The starting design was a 75-residue minibinder with two helices, modelled against 4a-hydroxytetrahydrobiopterin dehydratase from Chlorellaceae.

Target sequence: MCEQLSGWTVTEDGHGYLRLRQQYRMKSFLKALELCDRIAEVAEAEGHHPDVHVTGWNRLAVELWTHSRHGLTENDYIMAAKIDAIPKDDLLGGKKKKFGDI

Starting binder sequence: GSSSLSPSPPFSESVIEAVKEMIAFLENNPNKPPPDPDMGPMSPKERKKQIRKLKRRLARRQRMNARWAARLAAQ

Predicted structure:
Amino acid sequence: MCEQLSGWTVTEDGHGYLRLRQQYRMKSFLKALELCDRIAEVAEAEGHHPDVHVTGWNRLAVELWTHSRHGLTENDYIMAAKIDAIPKDDLLGGKKKKFGDI
Amino acid sequence: GSSSLSPSPPFSESVIEAVKEMIAFLENNPNKPPPDPDMGPMSPKERKKQIRKLKRRLARRQRMNARWAARLAAQ
Repeated sequence: MCEQLSGWTVTEDGHGYLRLRQQYRMKSFLKALELCDRIAEVAEAEGHHPDVHVTGWNRLAVELWTHSRHGLTENDYIMAAKIDAIPKDDLLGGKKKKFGDI
Repeated sequence: GSSSLSPSPPFSESVIEAVKEMIAFLENNPNKPPPDPDMGPMSPKERKKQIRKLKRRLARRQRMNARWAARLAAQ
């Protein structure tokens, strides 16, 4: 299941419960908010919302887990796949840290 | 008794606070560029438009969270 989701990792919280985690570097704050809105639309339709964190104005971290089940369920993997399907190419930041971009 | 099977609201506190912080930055620093390249150079009128847009987006997100909480409590 996780091997089919490029860019998602399984992490452990402080209680040992597993989470799916993805991070995005956005082009801008407004673009980060656009992605938050798209994620919320998909999550509302599925009835399952991720934990979303905005830091540094343009970084999104998305965590999926099922609290009532103390870990990962099929719904978490379904949500990860639906989030991957959201068009994002024009929202995501490039590789600004590469020296070749100057 | 409340039974919470869906612990995460549609918009996390981190997202809500980030929007509030950008609004406050724009309101309190009219002579500074925002830390957002898509908001680049803005006239005072465009700045006010961005603030209004962000406030509407904040209110919508807060309403969605409130509706979610009400549905959770009713079920």

All structures and binding outcomes described here came from computational prediction, and none was measured experimentally.

The binder's N-terminal loop ran past target His67, His49 and Asp51, placing Phe11 against target Ala40. Binder Ser12 and Ser14 hydrogen-bonded to the backbone of a target strand at Val52 and Val54. From the first helix, Val15, Ala18, Val19 and Met22 covered a hydrophobic patch formed by target Phe29, Leu33, Cys36, Val52, Val54 and Trp57. In the loop between the helices, Pro35, Asp36, Asp38 and Met39 met target Trp57 and the stretch from Ser28 to Lys31. The second helix supplied salt bridges, from Arg57 and Arg61 to target Asp37 and from Arg71 to target Glu44.

## Mutant 1: Asp38Ala

Asp38Ala, in the loop between the helices, was predicted to be advantageous and became the current lead. The aspartate had formed a hydrogen bond with target Ser28 and a salt bridge with target Lys31. Alanine gave up both but still rested against Ser28, while binder Asp36 traded its packing with Ser28 for contact with target Trp57. A smaller, uncharged residue may have let the loop settle more favorably.

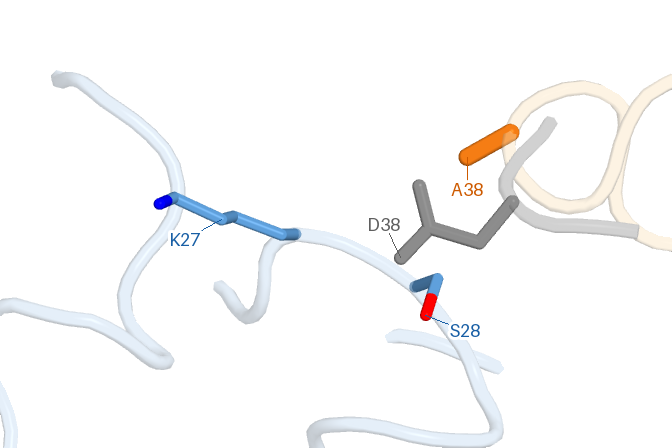
Asp38Ala beside target Lys27 and Ser28, with the old binder overlaid on the new pose, the old side chain gray, the new one orange and target residues blue. Dashes in these pictures mark polar contacts in a single prediction; the description keeps to bonds found in a majority of the models.

## Mutant 2: Met22Ile

Met22Ile, in the first helix, ranked far worse than the current lead. Methionine had touched both Phe29 and Trp57 of the target, whereas isoleucine reached only Phe29. Binder Met39 also lost target Leu30, and new contacts from binder Val19 and Leu54 did not compensate. Spanning the aromatic pair probably required a long, flexible side chain.

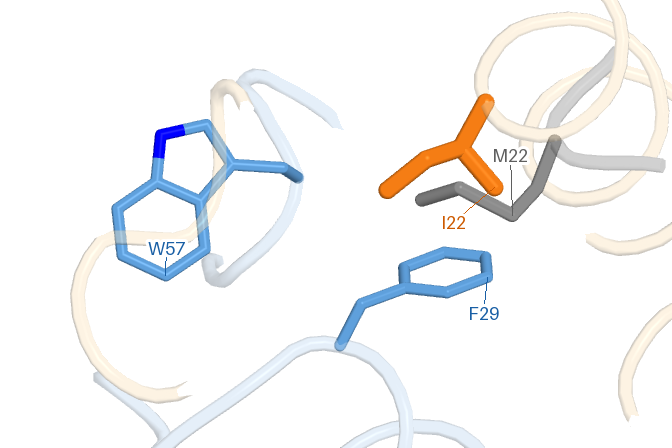
Met22Ile with target Phe29 and Trp57.

## Mutant 3: Ala38Ile

Ala38Ile, in the connecting loop, was expected to hurt binding severely. Isoleucine lay against target Lys27 instead of Ser28, and binder Asp36 lost its contact with target Trp57. Since alanine had also outranked aspartate here, the position seemed to favor small size over added hydrophobic surface.

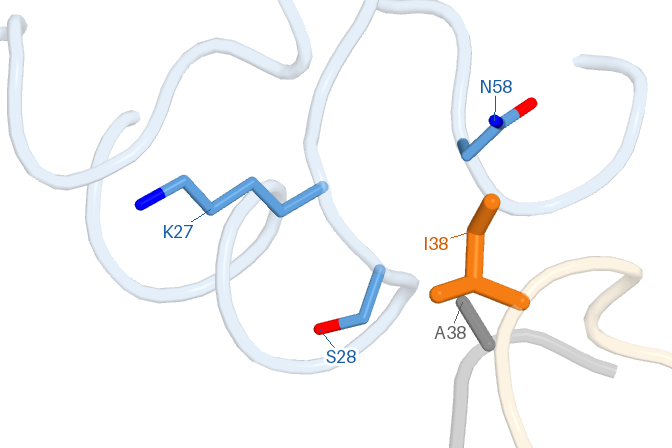
Ala38Ile with target Lys27, Ser28 and Asn58.

## Mutant 4: Arg57Lys

In the second helix, Arg57Lys was predicted to be tolerated, and the current lead stayed in place. Arginine had lain against target Leu33 and formed salt bridges with target Glu34 and Asp37. Lysine kept the positive charge but only grazed Leu33, suggesting that those particular salt bridges were dispensable.

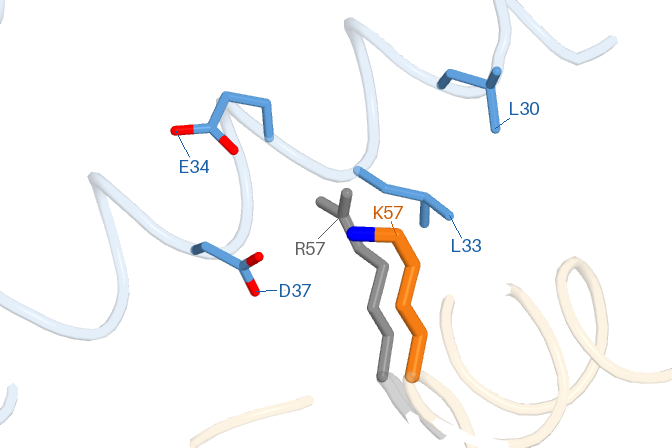
Arg57Lys with target Leu30, Leu33, Glu34 and Asp37.

## Mutant 5: Met39Phe

Met39Phe, in the connecting loop, was predicted to be highly damaging. Methionine had nestled against target Leu30, but phenylalanine lost that contact and only brushed target Phe29. The rigid ring apparently could not follow the path of the flexible chain it replaced.

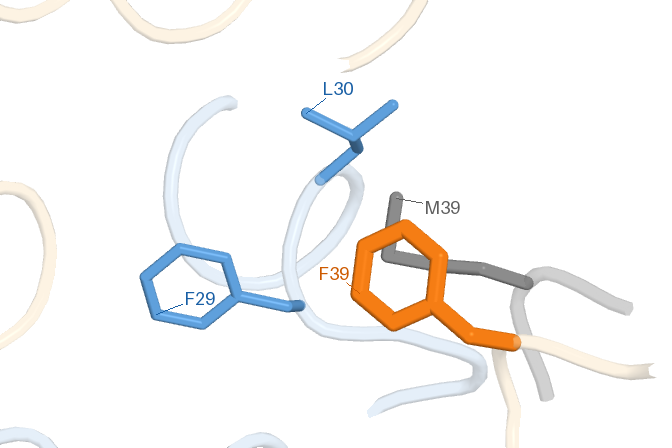
Met39Phe with target Phe29 and Leu30.

## Mutant 6: Ala18His

Ala18His, in the first helix, ranked level with the current lead and was not carried forward. Histidine kept alanine's contacts with target Phe29 and Val54, reached target Trp57 and hydrogen-bonded to the Val54 backbone. The cost of partly burying a polar ring may have offset these additions.

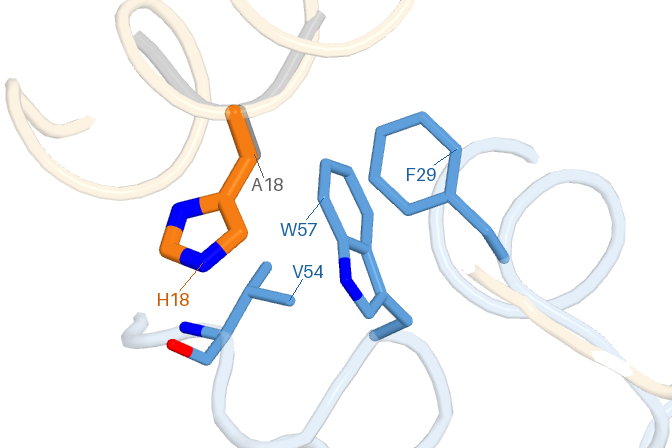
Ala18His with target Phe29, Val54 and Trp57.

## Mutant 7: Pro35Phe

The connecting-loop mutant Pro35Phe ranked far below the current lead. Both residues contacted target Trp57, but in the mutant, binder Asp36 took over from Ala38 against target Ser28. Proline restricts the backbone, so its removal may have disturbed a loop shape that suited the target.

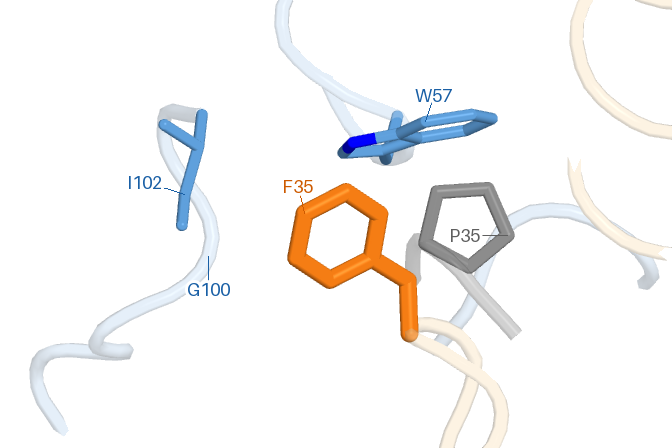
Pro35Phe with target Trp57, Gly100 and Ile102.

## Mutant 8: Asp36Met

Asp36Met, in the same loop, was expected to hurt binding greatly. Aspartate had hydrogen-bonded to the backbone of target Phe29 and sat against both Phe29 and Trp57, of which methionine retained only the Trp57 contact. A carboxylate is well suited to accepting hydrogen bonds from backbone amides near the start of a helix, and this anchor was probably what methionine could not replace.

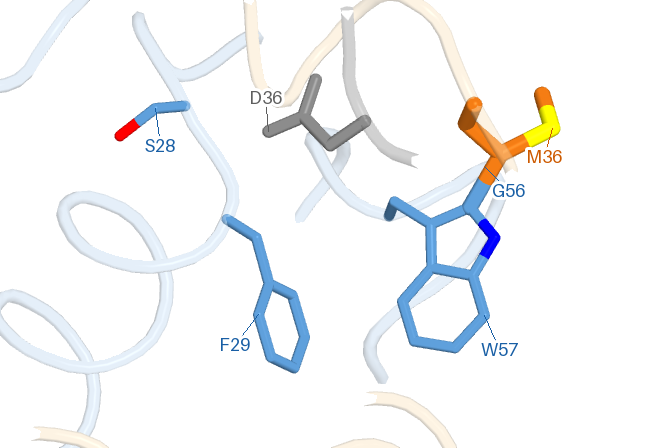
Asp36Met with target Ser28, Phe29, Gly56 and Trp57.

## Mutant 9: Met39Tyr

A large loss was predicted for Met39Tyr, in the connecting loop. Methionine's close fit with target Leu30 gave way to glancing contacts with Phe29 and Leu30. New packing of binder Asp36 against target Ser28, and of binder Arg61 against target Asp37, did not make up for it. As with phenylalanine, an aromatic ring appeared to be the wrong shape.

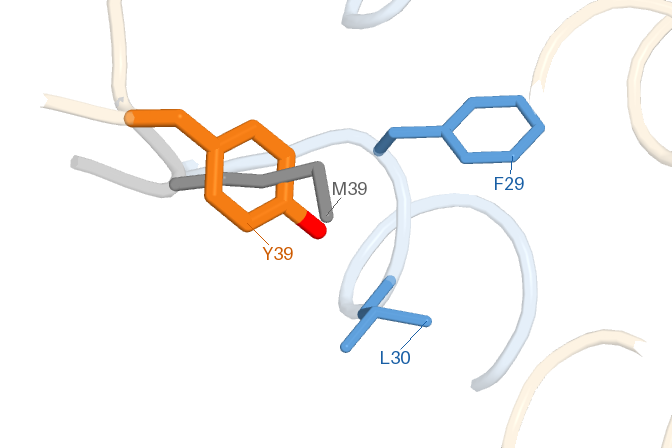
Met39Tyr with target Phe29 and Leu30.

## Mutant 10: Arg60Val

Arg60Val, in the second helix, was predicted to be neutral and was set aside. Arginine had only skimmed target Asp37, and valine made no consistent contact with the target. In this background there was evidently little interaction to lose.

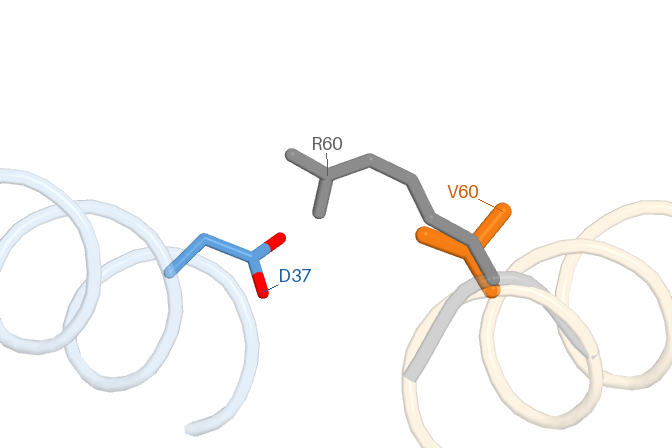
Arg60Val with target Asp37.

## Mutant 11: Pro9Thr

In the N-terminal loop, Pro9Thr ranked about the same as the current lead, which was retained. Proline and threonine both lay at the fringe of target His49 and Pro50. Binder Ser6 gained a backbone hydrogen bond with target Gly47 and contact with His48, and binder Trp68 met target Glu44, but these additions brought no predicted benefit.

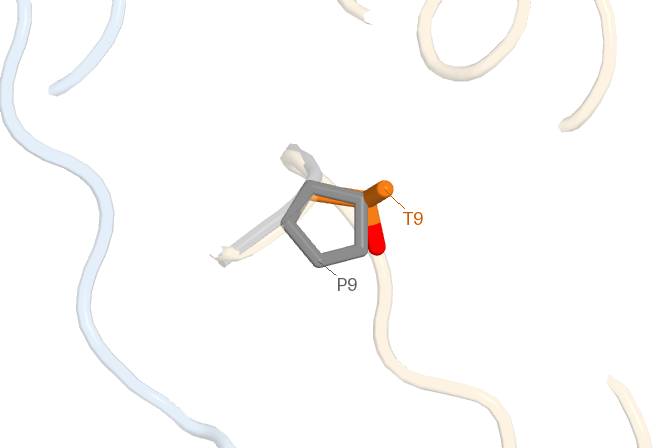
Pro9Thr, with no target residue near enough to be drawn.

## Mutant 12: Arg71Lys

Arg71Lys, near the end of the second helix, was predicted to be tolerated but was not adopted. Lysine preserved the salt bridge with target Glu44, so the two positively charged side chains appeared interchangeable here.

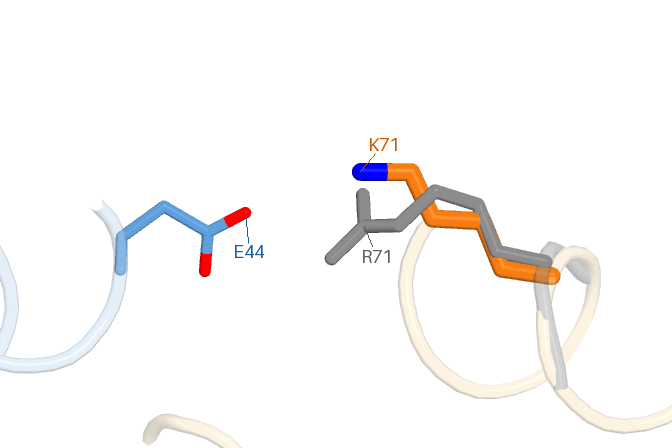
Arg71Lys with target Glu44.

## Mutant 13: Phe11Tyr

Phe11Tyr, in the N-terminal loop, was expected to help binding and became the current lead, carrying Ala38 with it. The ring stayed against target Cys36 and Ala40, while the new hydroxyl hydrogen-bonded to target Asp37. Binder Ser12 also gained packing with target Val52. The improvement plausibly came from adding a polar partner for Asp37 without disturbing the hydrophobic fit.

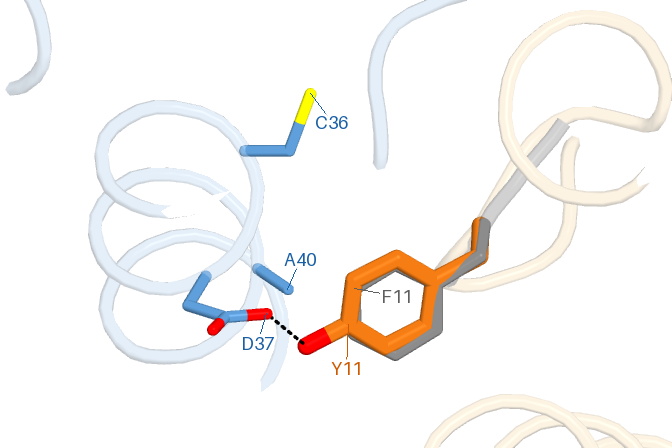
Phe11Tyr with target Cys36, Asp37 and Ala40.

## Mutant 14: Ser4Ala

Ser4Ala, near the N-terminus, left the ranking essentially unchanged and was not kept. Serine had made only fleeting contact with target His67, and alanine had no regular partner. The hydroxyl seemed to contribute little at this edge of the interface.

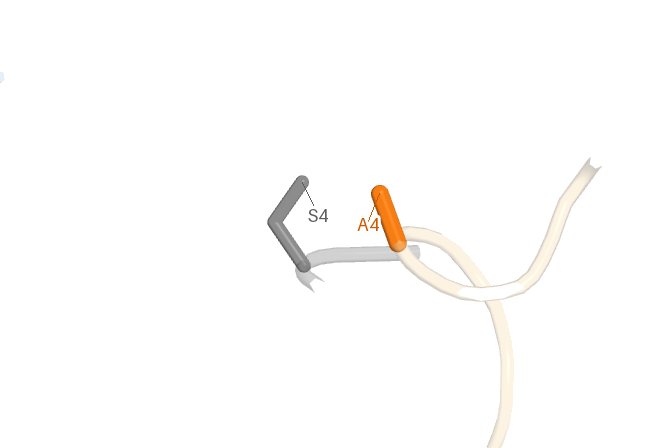
Ser4Ala, with no target residue within drawing range.

## Mutant 15: Ser2Pro

Ser2Pro, at the tip of the N-terminal loop, was expected neither to help nor to hurt, and the current lead stood. Neither residue engaged the target consistently, so stiffening the backbone here probably had little bearing on the interface.

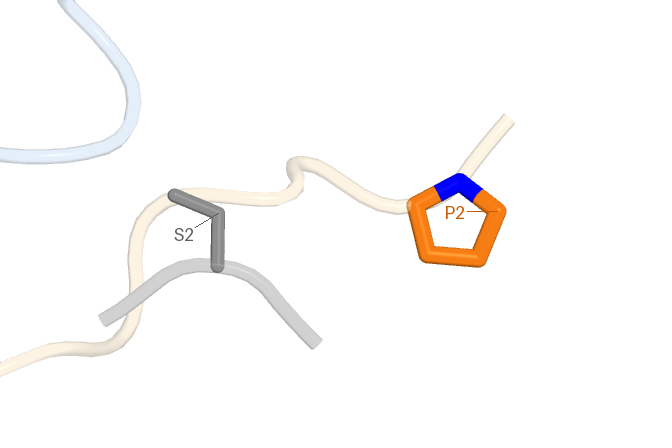
Ser2Pro, with the old binder overlaid on the new pose and no target residue close enough to show.

## Mutant 16: Pro35Leu

Pro35Leu, in the connecting loop, ranked worse than the current lead. Leucine maintained the contact with target Trp57, while binder Glu21 also reached Trp57 and binder Leu5 met target Ser68. The contacts alone did not explain the decline. Together with the phenylalanine result, it suggested that proline's compact ring or backbone constraint mattered.

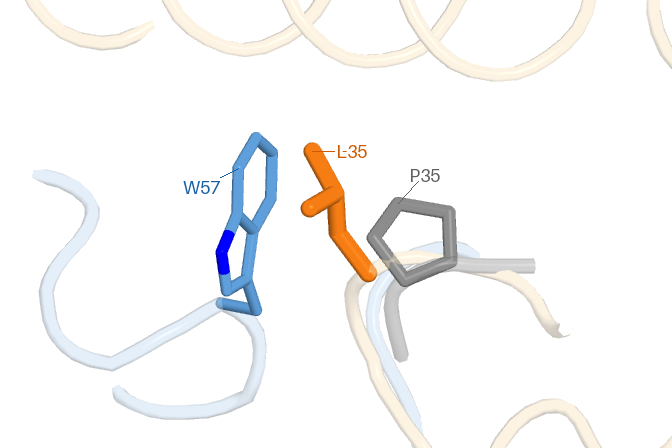
Pro35Leu with target Trp57.

## Mutant 17: Arg61Gln

Arg61Gln, in the second helix, ranked better and became the current lead, alongside Tyr11 and Ala38. Arginine's salt bridge with target Asp37 was lost, and glutamine only lightly touched target Leu33 and Asp37. Binder Arg60, however, now formed a salt bridge with Asp37. Removing a positive charge may have eased competition among the arginines clustered around this carboxylate.

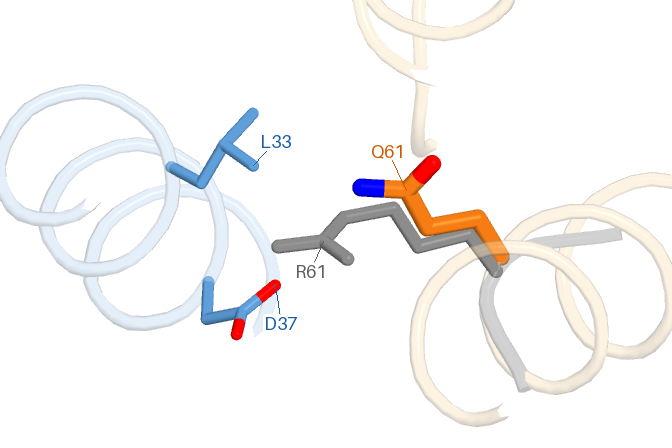
Arg61Gln with target Leu33 and Asp37.

## Mutant 18: Ser12Thr

Ser12Thr, just before the first helix, was predicted to be tolerated without displacing the current lead. Threonine retained serine's packing against target Val52 and the hydrogen bond to its backbone, and added contact with target Asp51. Either small hydroxyl-bearing residue appeared adequate beside this strand.

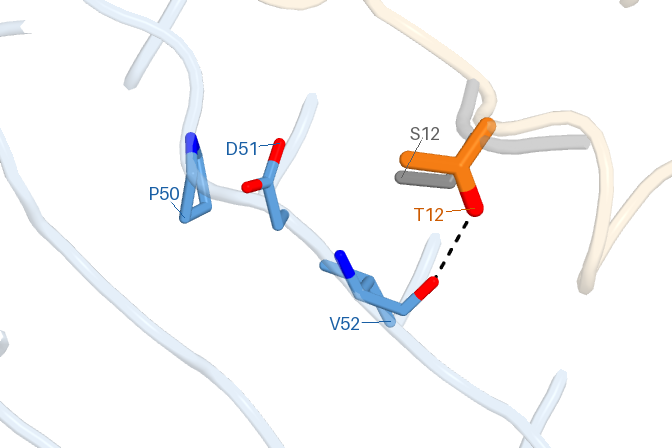
Ser12Thr with target Pro50, Asp51 and Val52.

## Mutant 19: Arg71His

Arg71His, late in the second helix, ranked on a par with the current lead and was not taken forward. The shorter, mostly uncharged histidine lost the salt bridge with target Glu44 and found no lasting replacement. That peripheral ion pair therefore seemed to add little.

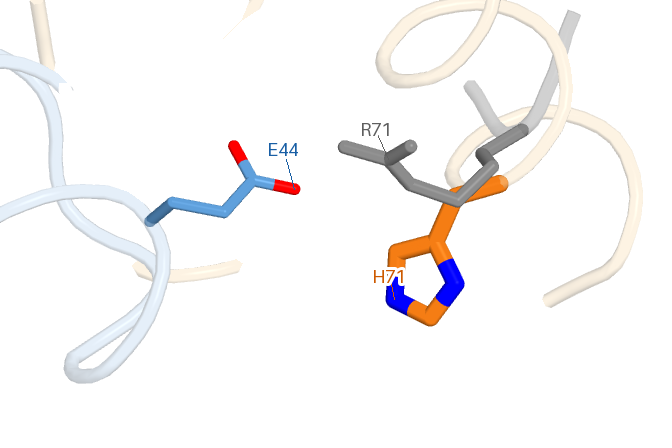
Arg71His with target Glu44.

## The final design and the target's preferences

The best design overall was mutant 17, Phe11Tyr/Asp38Ala/Arg61Gln relative to the start. It ranked far better than the starting design, and its interface was predicted with confidence.

Final binder sequence: GSSSLSPSPPYSESVIEAVKEMIAFLENNPNKPPPDPAMGPMSPKERKKQIRKLKRRLARQQRMNARWAARLAAQ

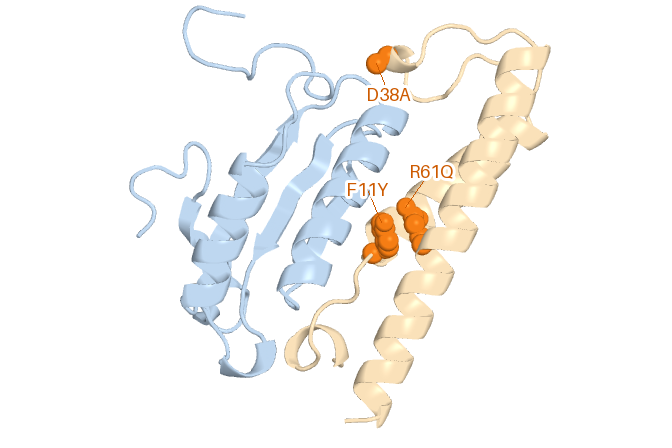
The whole final complex, with the target pale blue, the binder pale orange and the side chains that differ from the start as orange spheres.

The predictions favored close hydrophobic coverage of target Phe29, Leu30 and Trp57, with long, flexible methionines at binder positions 22 and 39. The connecting loop did best with proline at 35, aspartate at 36 to hydrogen-bond to the target Phe29 backbone, and a small alanine at 38 beside target Ser28. Binder Val15 and Val19 extended the hydrophobic face and Ser14 bonded to the target strand, although these were never varied. Position 18 accepted alanine or histidine, and position 12 serine or threonine.

Around target Asp37, the predictions favored tyrosine at binder position 11, which combined ring packing with a hydrogen bond, and neutral glutamine at 61, with Arg57 and Arg60 supplying the salt bridges. Binder positions 2, 4, 9 and 71 were indifferent to the substitutions tried.

Extra contacts were no guarantee of a better ranking, and several salt bridges could be removed at no predicted cost. The changes to avoid, according to the predictions, were isoleucine at binder position 22 or 38, aromatic rings at 39, bulky replacements for Pro35, and a hydrophobic residue such as methionine in place of Asp36.